# Side-chain preferences of a minibinder against a bacterial HPt domain

A histidine, the residue type that relays phosphoryl groups in HPt domains, lay within the binding site on the target, a bacterial HPt domain-containing protein. The rest of the site was mostly helical and mixed acidic, basic and hydrophobic side chains.

Target sequence: MSEGNELIDMEEILEIMDNDLELINECFQDFMNEYPQMLKNIQNAILSGDAKGLDSHAHKLKGSLRYLAASKTADIASKLEYKGKTGELEGTESILETLSESCEKLKVFMNAYKS

Starting minibinder sequence: MSEEERRRRRFRRQKRAFEFLSGLPSDDEYELTEEEEREFYRIFNALLDAIEEDPDVDLEDFVKRNVKGNPKLKRILLEAVEEVFGQ

In silico complex, binder last:
């Protein structure tokens, strides 16, 4: 879908990654391999009521998404980060589901980009 | 040094800078805006360019000259330089 291009700002990712297409491909591969565990860490923090863990894990995922110039997805992770900072965990499972869906769209885009 | 070896070294340094920044605590002392994170990477990439042109460049001075009016970003960049190059 053309929406995949809007999930990653390709002009910005080229600036962040120094116009290095191999670096971009490596970072795409790393993200696709790592994000399922990152989401699981967030889920476990939510289920255990671990607000500090939620903050920390969402913060790390947010940083990875910003590095990939995936600002919309990073904003979703930022909502979970804020919930962790405030300790108010109501609604976090719904936000996590939205975040997971957005990460799946990124994966589809990244696989199409590599080919 | 071959072009491929130079490129691999630059790649590793860029990834270490990313790992450093993404591993920072989410405390106010370390929290950067999205725009500031972009500036971090832009300055770090420029620093890598400077090293490739002059291996004896003073990295702390480079950061201080290139970050104006943002003490938090300057401090975080100086810490990144120590992490990536300070072994």
């Amino acid at each position: 879908m053309s929406e995949g291009n809007e999930l990653i700002d390709m002009e910005e990712i080229l600036e962040i990654m120094d116009n290095d297409l191999e670096l971009i491909n490596e970072c795409f591969q790393d993200f696709m391999n790592e994000y399922p565990q990152m989401l699981k860490n967030i889920q476990n923090a939510i289920l255990s009521g671990d607000a500090k863990g939620l903050d920390s894990h969402a913060h790390k995922l947010k940083g990875s998404l910003r590095y990939l110039a995936a600002s919309k997805t990073a904003d979703i992770a930022s909502k979970l980060e804020y919930k962790g900072k405030t300790g108010e965990l109501e609604g976090t499972e719904s936000i996590l589901e939205t975040l997971s869906e957005s990460c799946e769209k990124l994966k589809v885009f990244m696989n199409a980009y590599k080919s | 040094m071959s072009e491929e070896e130079r490129r691999r070294r630059r790649f590793r340094r860029q990834k270490r800078a990313f790992e450093f920044l993404s591993g920072l605590p989410s405390d106010d002392e370390y929290e950067l805006t999205e725009e500031e994170e972009r500036e971090f990477y832009r300055i770090f990439n420029a620093l890598l360019d400077a090293i490739e042109e002059d291996p004896d460049v003073d990295l702390e001075d480079f950061v201080k000259r290139n970050v104006k009016g943002n003490p938090k970003l300057k401090r975080i960049l100086l810490e990144a330089v120590e992490e990536v190059f300070g072994q």

All structures and binding outcomes described here were computed, and no affinity was measured.

In the 87-residue starting design, binder helix 1 lay against target Leu23, Ser64 and Tyr67 and formed salt bridges with nearby acidic residues. The following loop passed target His59, Lys62 and Arg66, and helix 2 covered target Glu12, Ile16 and Asp18. Each variant was made from the current lead, initially the starting design, and compared with it. All mutations were in the binder.

## The interface margins, the loop and helix 2

Against the target, the Ser22→Gln + Arg42→Glu form was predicted to perform far worse than the current lead. Ser22, in helix 1, had only grazed target His59 and Lys60, and Arg42, in helix 2, had only grazed target Glu15. The variant could not be placed reliably on the target. A new carboxylate near Glu15 may have been repelled, but the two mutations could not be separated.

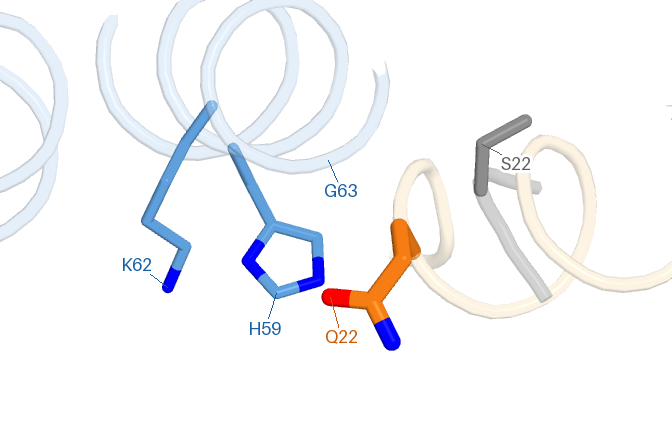
Ser22→Gln near target His59, Lys62 and Gly63, with the old side chain in gray, the new one in orange and target residues in blue. Dashes in these pictures mark polar contacts in a single prediction; only those that persist from model to model count as bonds in the text.

In terms of predicted binding, Leu32→Met was a large step backward, and no dependable complex was obtained. This loop residue had hydrogen-bonded to target Arg66 through its backbone, which methionine could also do, so the contacts did not explain the loss.

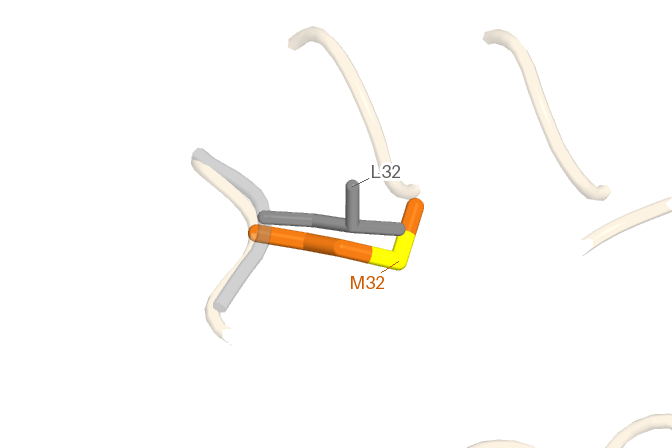
Leu32→Met laid onto the earlier pose, with no target residue close enough to be drawn.

Once Asn45→Gln was in the sequence, computed affinity was much lower and the binding mode became uncertain. Asn45, in helix 2, had hydrogen-bonded to the backbone of target Ile16 and rested against target Asp18. Glutamine carries the same amide one methylene farther out, which probably overshot a partner held in place by the target's main chain.

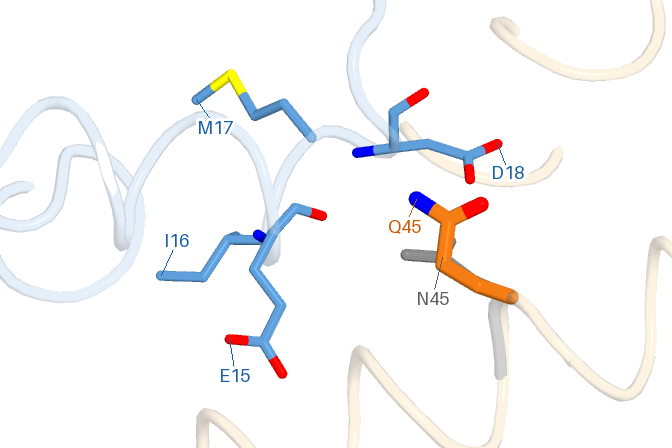
Asn45→Gln laid onto the earlier pose, near target Glu15, Ile16, Met17 and Asp18.

The Arg42→Asp form was predicted to perform far worse than the current lead, again without a reliable placement. Although Arg42 had made only marginal contact with target Glu15, both variants with an acid here fared badly. This suggested that charge mattered beside the target's acidic patch even without a close salt bridge.

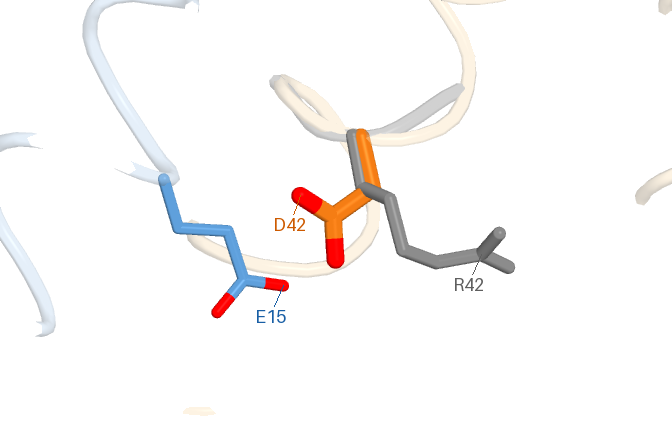
Arg42→Asp laid onto the earlier pose, near target Glu15.

For modelled binding, Arg10→Ala + Tyr41→Phe was a major setback and gave no trustworthy complex. Arg10, in helix 1, had formed a salt bridge with target Asp18, and Tyr41, in helix 2, had lain against target Ile16 and Tyr67. The pair removed a positive charge and a hydroxyl while keeping the ring, and this variant could not apportion the loss.

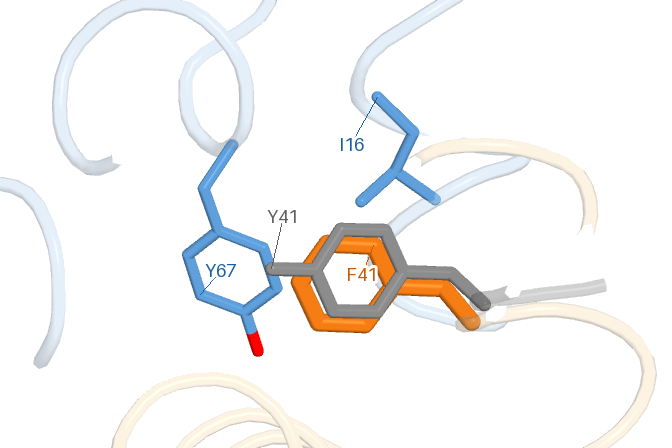
Tyr41→Phe laid onto the earlier pose, near target Ile16 and Tyr67.

## Around target Leu23, Arg66 and Tyr67

With Lys15→Tyr in the sequence, predicted affinity was essentially unchanged. The helix 1 lysine had formed a salt bridge with target Asp30, whereas tyrosine only brushed target Cys27, Asp30 and Tyr67. That salt bridge therefore appeared dispensable in this background. The mutation was not kept.

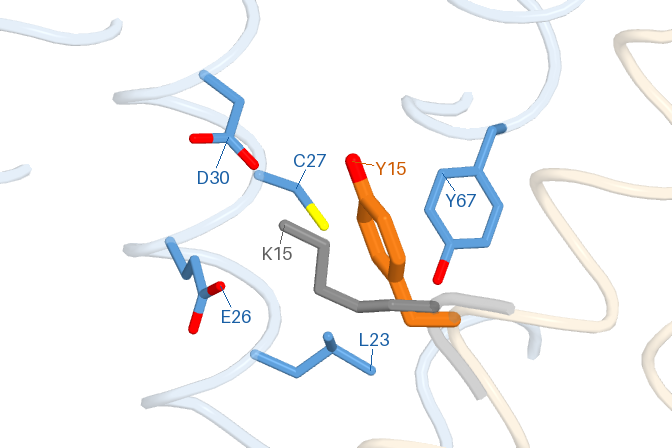
Lys15→Tyr near target Leu23, Glu26, Cys27, Asp30 and Tyr67.

Against the target, the Gln14→His form performed better than the current lead in the prediction. Gln14, in helix 1, had hydrogen-bonded to target Asp18 and touched target Leu23. Histidine kept the Leu23 contact and gave up the Asp18 bond, instead bonding to the target Ile16 backbone and to target Tyr67, against which it also packed. A flat ring with polar nitrogens plausibly suited this partly hydrophobic, partly polar surface. The variant became the current lead.

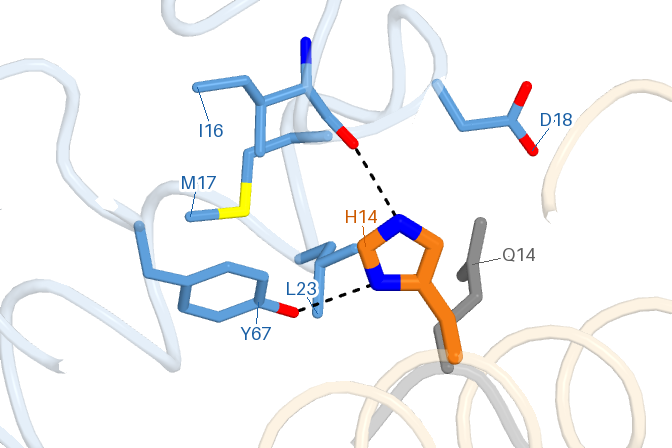
Gln14→His near target Ile16, Met17, Asp18, Leu23 and Tyr67.

In terms of expected binding, Leu32→Lys was a large step backward, and the binder's position was left unresolved. Leucine's backbone bond to target Arg66 again offered no direct explanation. Because both a neutral and a charged replacement fared badly, the branched side chain may have helped to shape the loop.

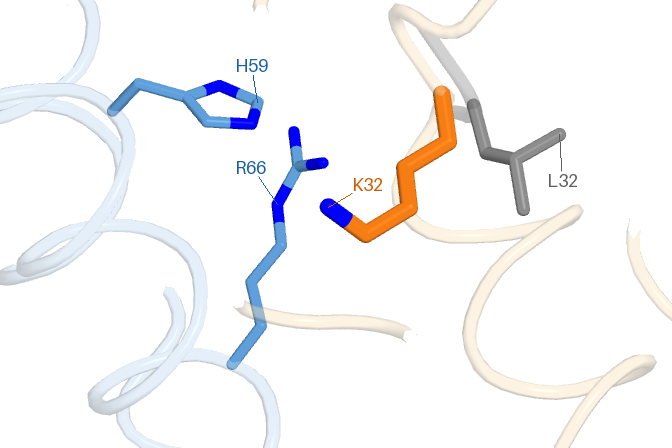
Leu32→Lys laid onto the earlier pose, near target His59 and Arg66.

Once His14→Leu + Phe18→Val was introduced into helix 1, computed affinity fell sharply. Leu14 retained the contact with target Leu23 but lost histidine's hydrogen bonds and its contact with target Tyr67. Phe18 had lain against target Ser64 and Tyr67, whereas Val18 met Met17 and Tyr67. Elsewhere, binder Glu37 gained packing with target Arg66, and binder Asn45 lost packing with target Asp18. The missing hydrogen bonds were a plausible cost, but neither mutation was isolated.

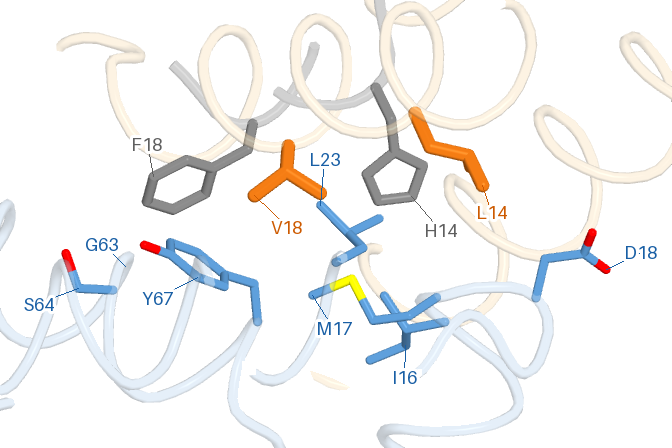
His14→Leu + Phe18→Val near target Ile16, Met17, Asp18, Leu23, Gly63, Ser64 and Tyr67.

The Glu34→Trp form was predicted to perform on a par with the current lead. Glu34, in helix 2, had rested on target Arg66 and hydrogen-bonded to target Ser71, while lying close to the like charge of target Asp75. Tryptophan exchanged the bond and the repulsion for packing across target Ile16, Arg66 and Ala69. Other contacts appeared, including a salt bridge from binder Arg38 to target Glu15, but gains and losses apparently balanced. Glu34 was retained.

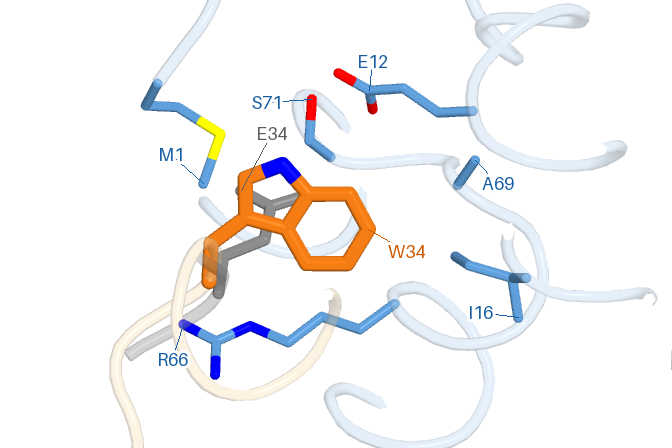
Glu34→Trp near target Met1, Glu12, Ile16, Arg66, Ala69 and Ser71.

In terms of modelled binding, Lys15→Tyr + Leu24→Phe was far inferior to the current lead and produced no credible complex. In the lead, Lys15 touched target Leu23 as well as pairing with Asp30, and the backbone of loop residue Leu24 bonded to target His59. The earlier tolerance of Tyr15 cast suspicion on Phe24, whose bulk may have distorted the loop. That comparison predated His14, however, so the attribution remained tentative.

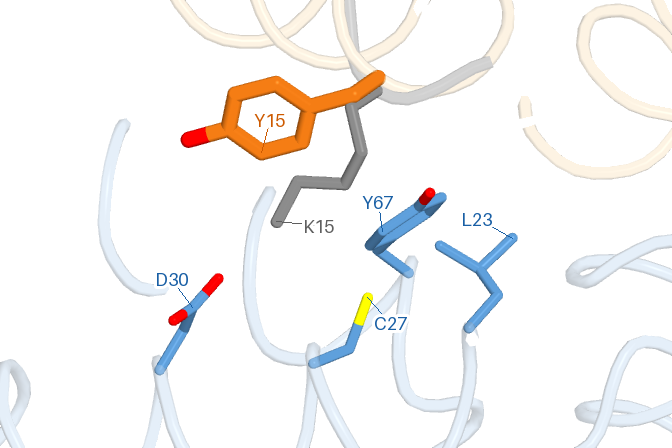
Lys15→Tyr laid onto the earlier pose, near target Leu23, Cys27, Asp30 and Tyr67.

With Thr33→Ser in the loop, expected affinity stayed about the same. Both side chains made only glancing contact with target Arg66, so the threonine methyl group probably contributed little. The current lead was unchanged.

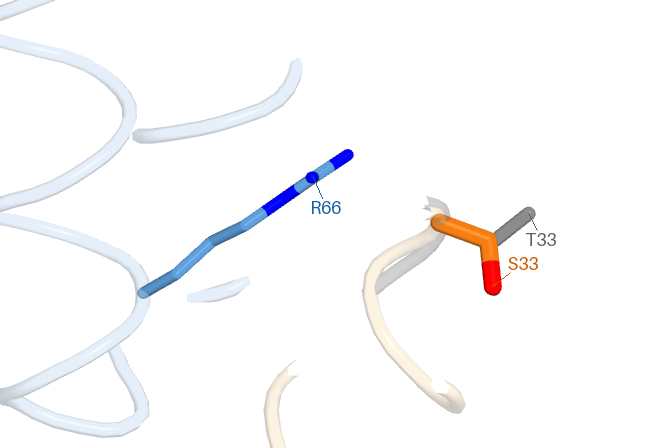
Thr33→Ser near target Arg66.

Against the target, the Arg10→Asp + Glu37→Tyr form was predicted to perform much worse than the current lead. Asp10 made no persistent target contact in place of the salt bridge to Asp18. In helix 2, Tyr37 replaced a salt bridge to target Arg66 with packing against that residue and a hydrogen bond to the target Gly63 backbone. Binder Lys15, Ser26 and Glu34 also lost contacts. The new interactions apparently did not offset the lost charge pairing, although each mutation's share was unknown.

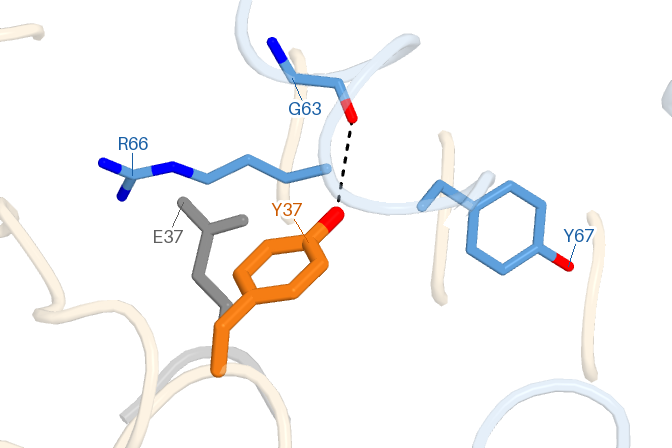
Glu37→Tyr near target Gly63, Arg66 and Tyr67.

## The surface at target Gly63 and the charged flanks

In terms of predicted binding, Ser22→Ile + Glu60→Arg was an improvement over the current lead. Where Ser22 had skimmed target His59 and Lys60, isoleucine settled against target Gly63, whose lack of a side chain leaves room for a hydrophobic group. Binder His14 also gained contact with target Met17. Position 60, in helix 3, had no lasting target contact before or after. Ile22 offered the more direct explanation, but arginine could have acted through overall charge on this acidic target. Both mutations were carried forward.

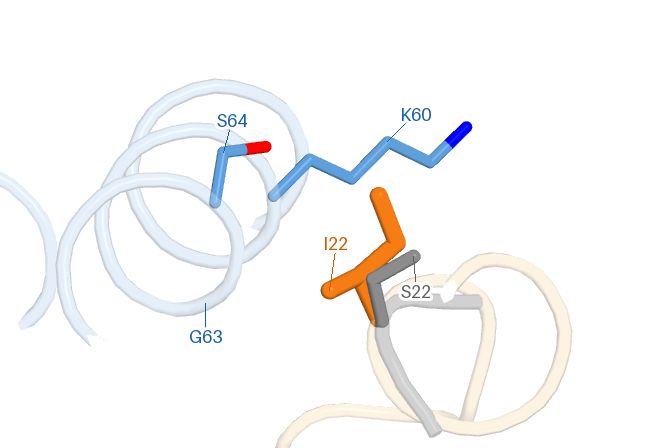
Ser22→Ile near target Lys60, Gly63 and Ser64.

Once Arg10→Ala alone was in the sequence, computed affinity was much lower and the complex could not be modelled with confidence. Alanine could not maintain the salt bridge to target Asp18. This variant isolated the importance of Arg10 and suggested that its removal could have been enough to account for both earlier double mutants that lacked it.

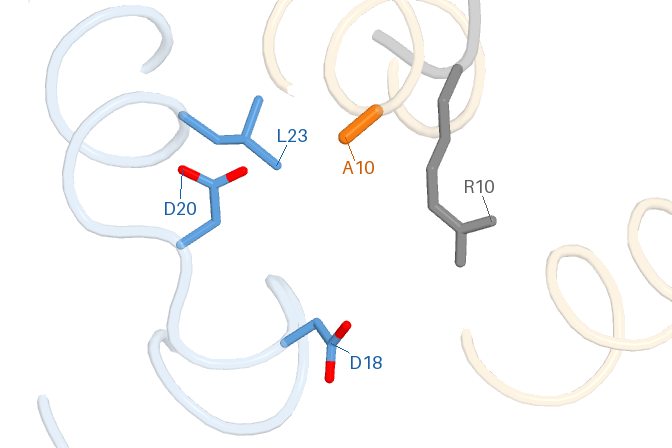
Arg10→Ala near target Asp18, Asp20 and Leu23.

The Ser26→Asp + Arg38→Glu form was expected to perform far worse than the current lead. Loop residue Ser26 had hydrogen-bonded to target Asp55 and Lys85 and touched target His59. Aspartate formed a salt bridge with Lys85 but faced the like charge of Asp55. In helix 2, Arg38 had paired with target Glu12 and lain against Ile16, whereas Glu38 made no stable contact. The binder shifted, gaining contacts through its Arg8 and Phe11 but losing others, including the bridge from Arg10 to target Asp18. Either new acid could have caused repulsion.

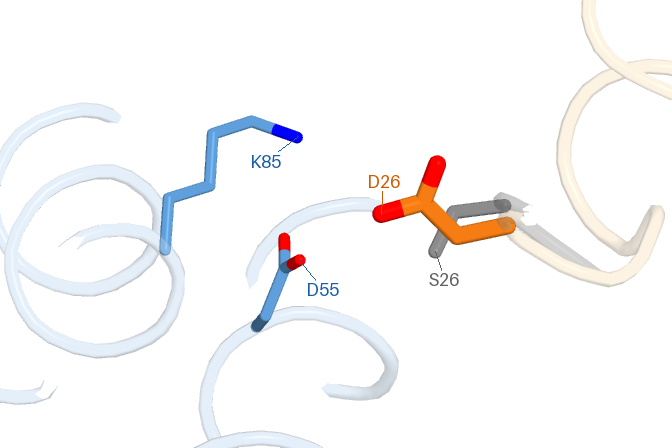
Ser26→Asp near target Asp55 and Lys85, with the old binder laid onto the new pose.

For modelled binding, Phe18→Ala was an improvement over the current lead. Alanine kept the contact with target Tyr67 and gave up that with Ser64, while binder Ile22, one helical turn away, gained contact with both. Binder His14 lost its interactions with target Ile16 and Met17, and binder Asp49 was no longer close to the like charge of target Asp18. Removing the ring probably allowed helix 1 to seat Ile22 more fully. This variant became the current lead.

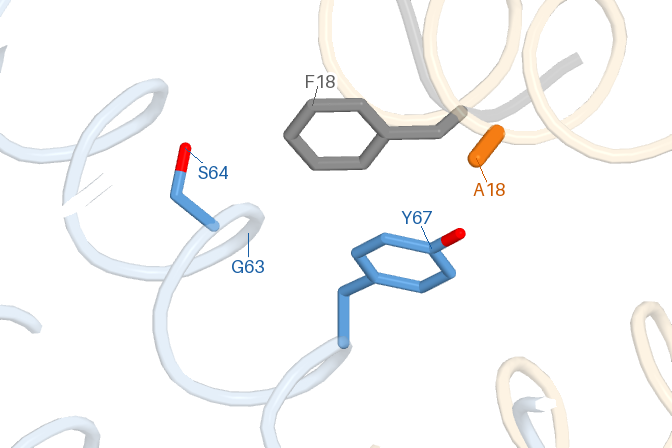
Phe18→Ala near target Gly63, Ser64 and Tyr67.

With Arg38→Glu alone in the sequence, predicted affinity dropped steeply and no reliable binding mode emerged. Arg38 had both packed against target Glu12 and formed a salt bridge with it. Reversing the charge presumably turned attraction into repulsion, and the result showed that this mutation was damaging without Asp26.

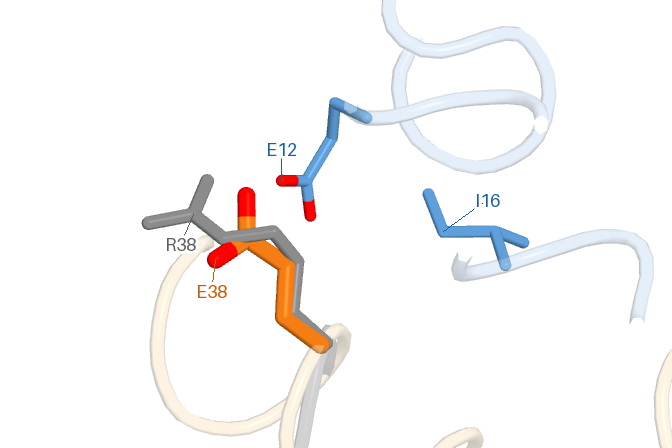
Arg38→Glu laid onto the earlier pose, near target Glu12 and Ile16.

Against the target, the Ala18→Leu form was predicted to perform far worse than the current lead. Leucine still touched target Tyr67, but binder Ile22 lost its contacts with target Ser64 and Tyr67, and binder Asn45 lost a bond to the target Glu15 backbone. Added packing by binder Arg7 and Arg38 did not compensate. As with phenylalanine, bulk at position 18 appeared to keep Ile22 from settling, and Ala18 was retained.

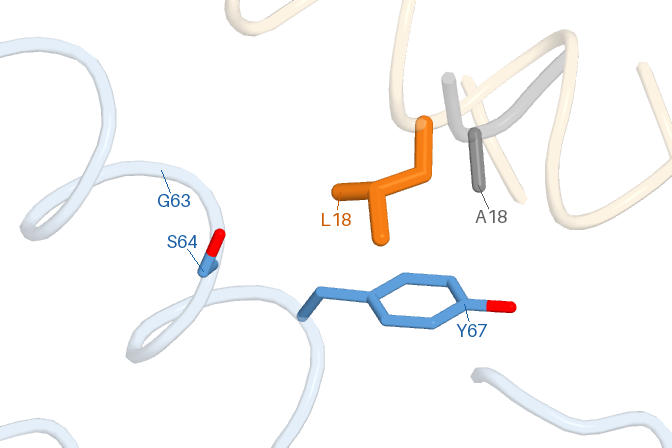
Ala18→Leu near target Gly63, Ser64 and Tyr67.

## The complete interface

The best design carried Gln14→His + Phe18→Ala + Ser22→Ile + Glu60→Arg. It was predicted to bind far better than the starting design, and its interface was modelled with confidence.

Final minibinder sequence: MSEEERRRRRFRRHKRAAEFLIGLPSDDEYELTEEEEREFYRIFNALLDAIEEDPDVDLRDFVKRNVKGNPKLKRILLEAVEEVFGQ

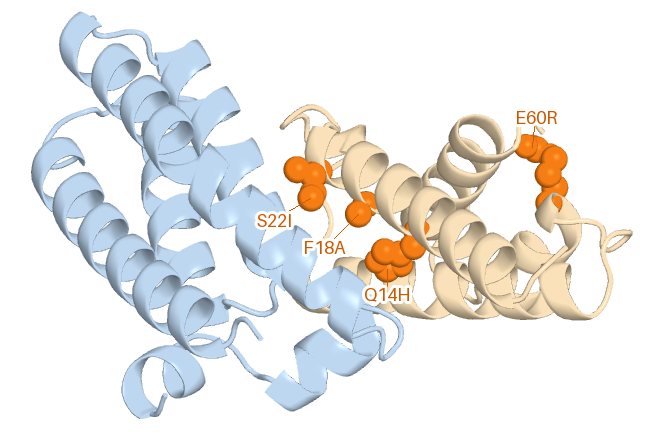
The whole final complex, with the target in pale blue, the binder in pale orange and side chains that differ from the start as orange spheres.

Around target Tyr67, the predictions favored a polar ring at binder position 14, able both to pack and to hydrogen-bond, and a small residue at 18. These accompanied a branched hydrophobic residue at 22 that covered target Gly63, Ser64 and Tyr67, although Ile22 was never separated from Arg60. Binder Phe11 and Tyr41 supplied further packing against target Leu23 and Ile16, respectively, but neither was varied alone.

On the acidic flank, the predictions favored arginines at binder positions 10 and 38, paired with target Asp18 and Glu12. They also favored arginine over an acid at 42, and the short amide of Asn45 for reaching the target backbone. Toward target His59 and Arg66, the preferred design kept binder Leu32, together with Leu24, Ser26 and Glu37, which were changed only in combinations. Positions 15, 33 and 34 each tolerated the single substitution tried.

Overall, the predictions favored keeping the binder's acids away from target Glu12 and Glu15, and avoiding removal of Arg10, a longer amide at 45, replacement of Leu32, or bulk at 18 beside Ile22.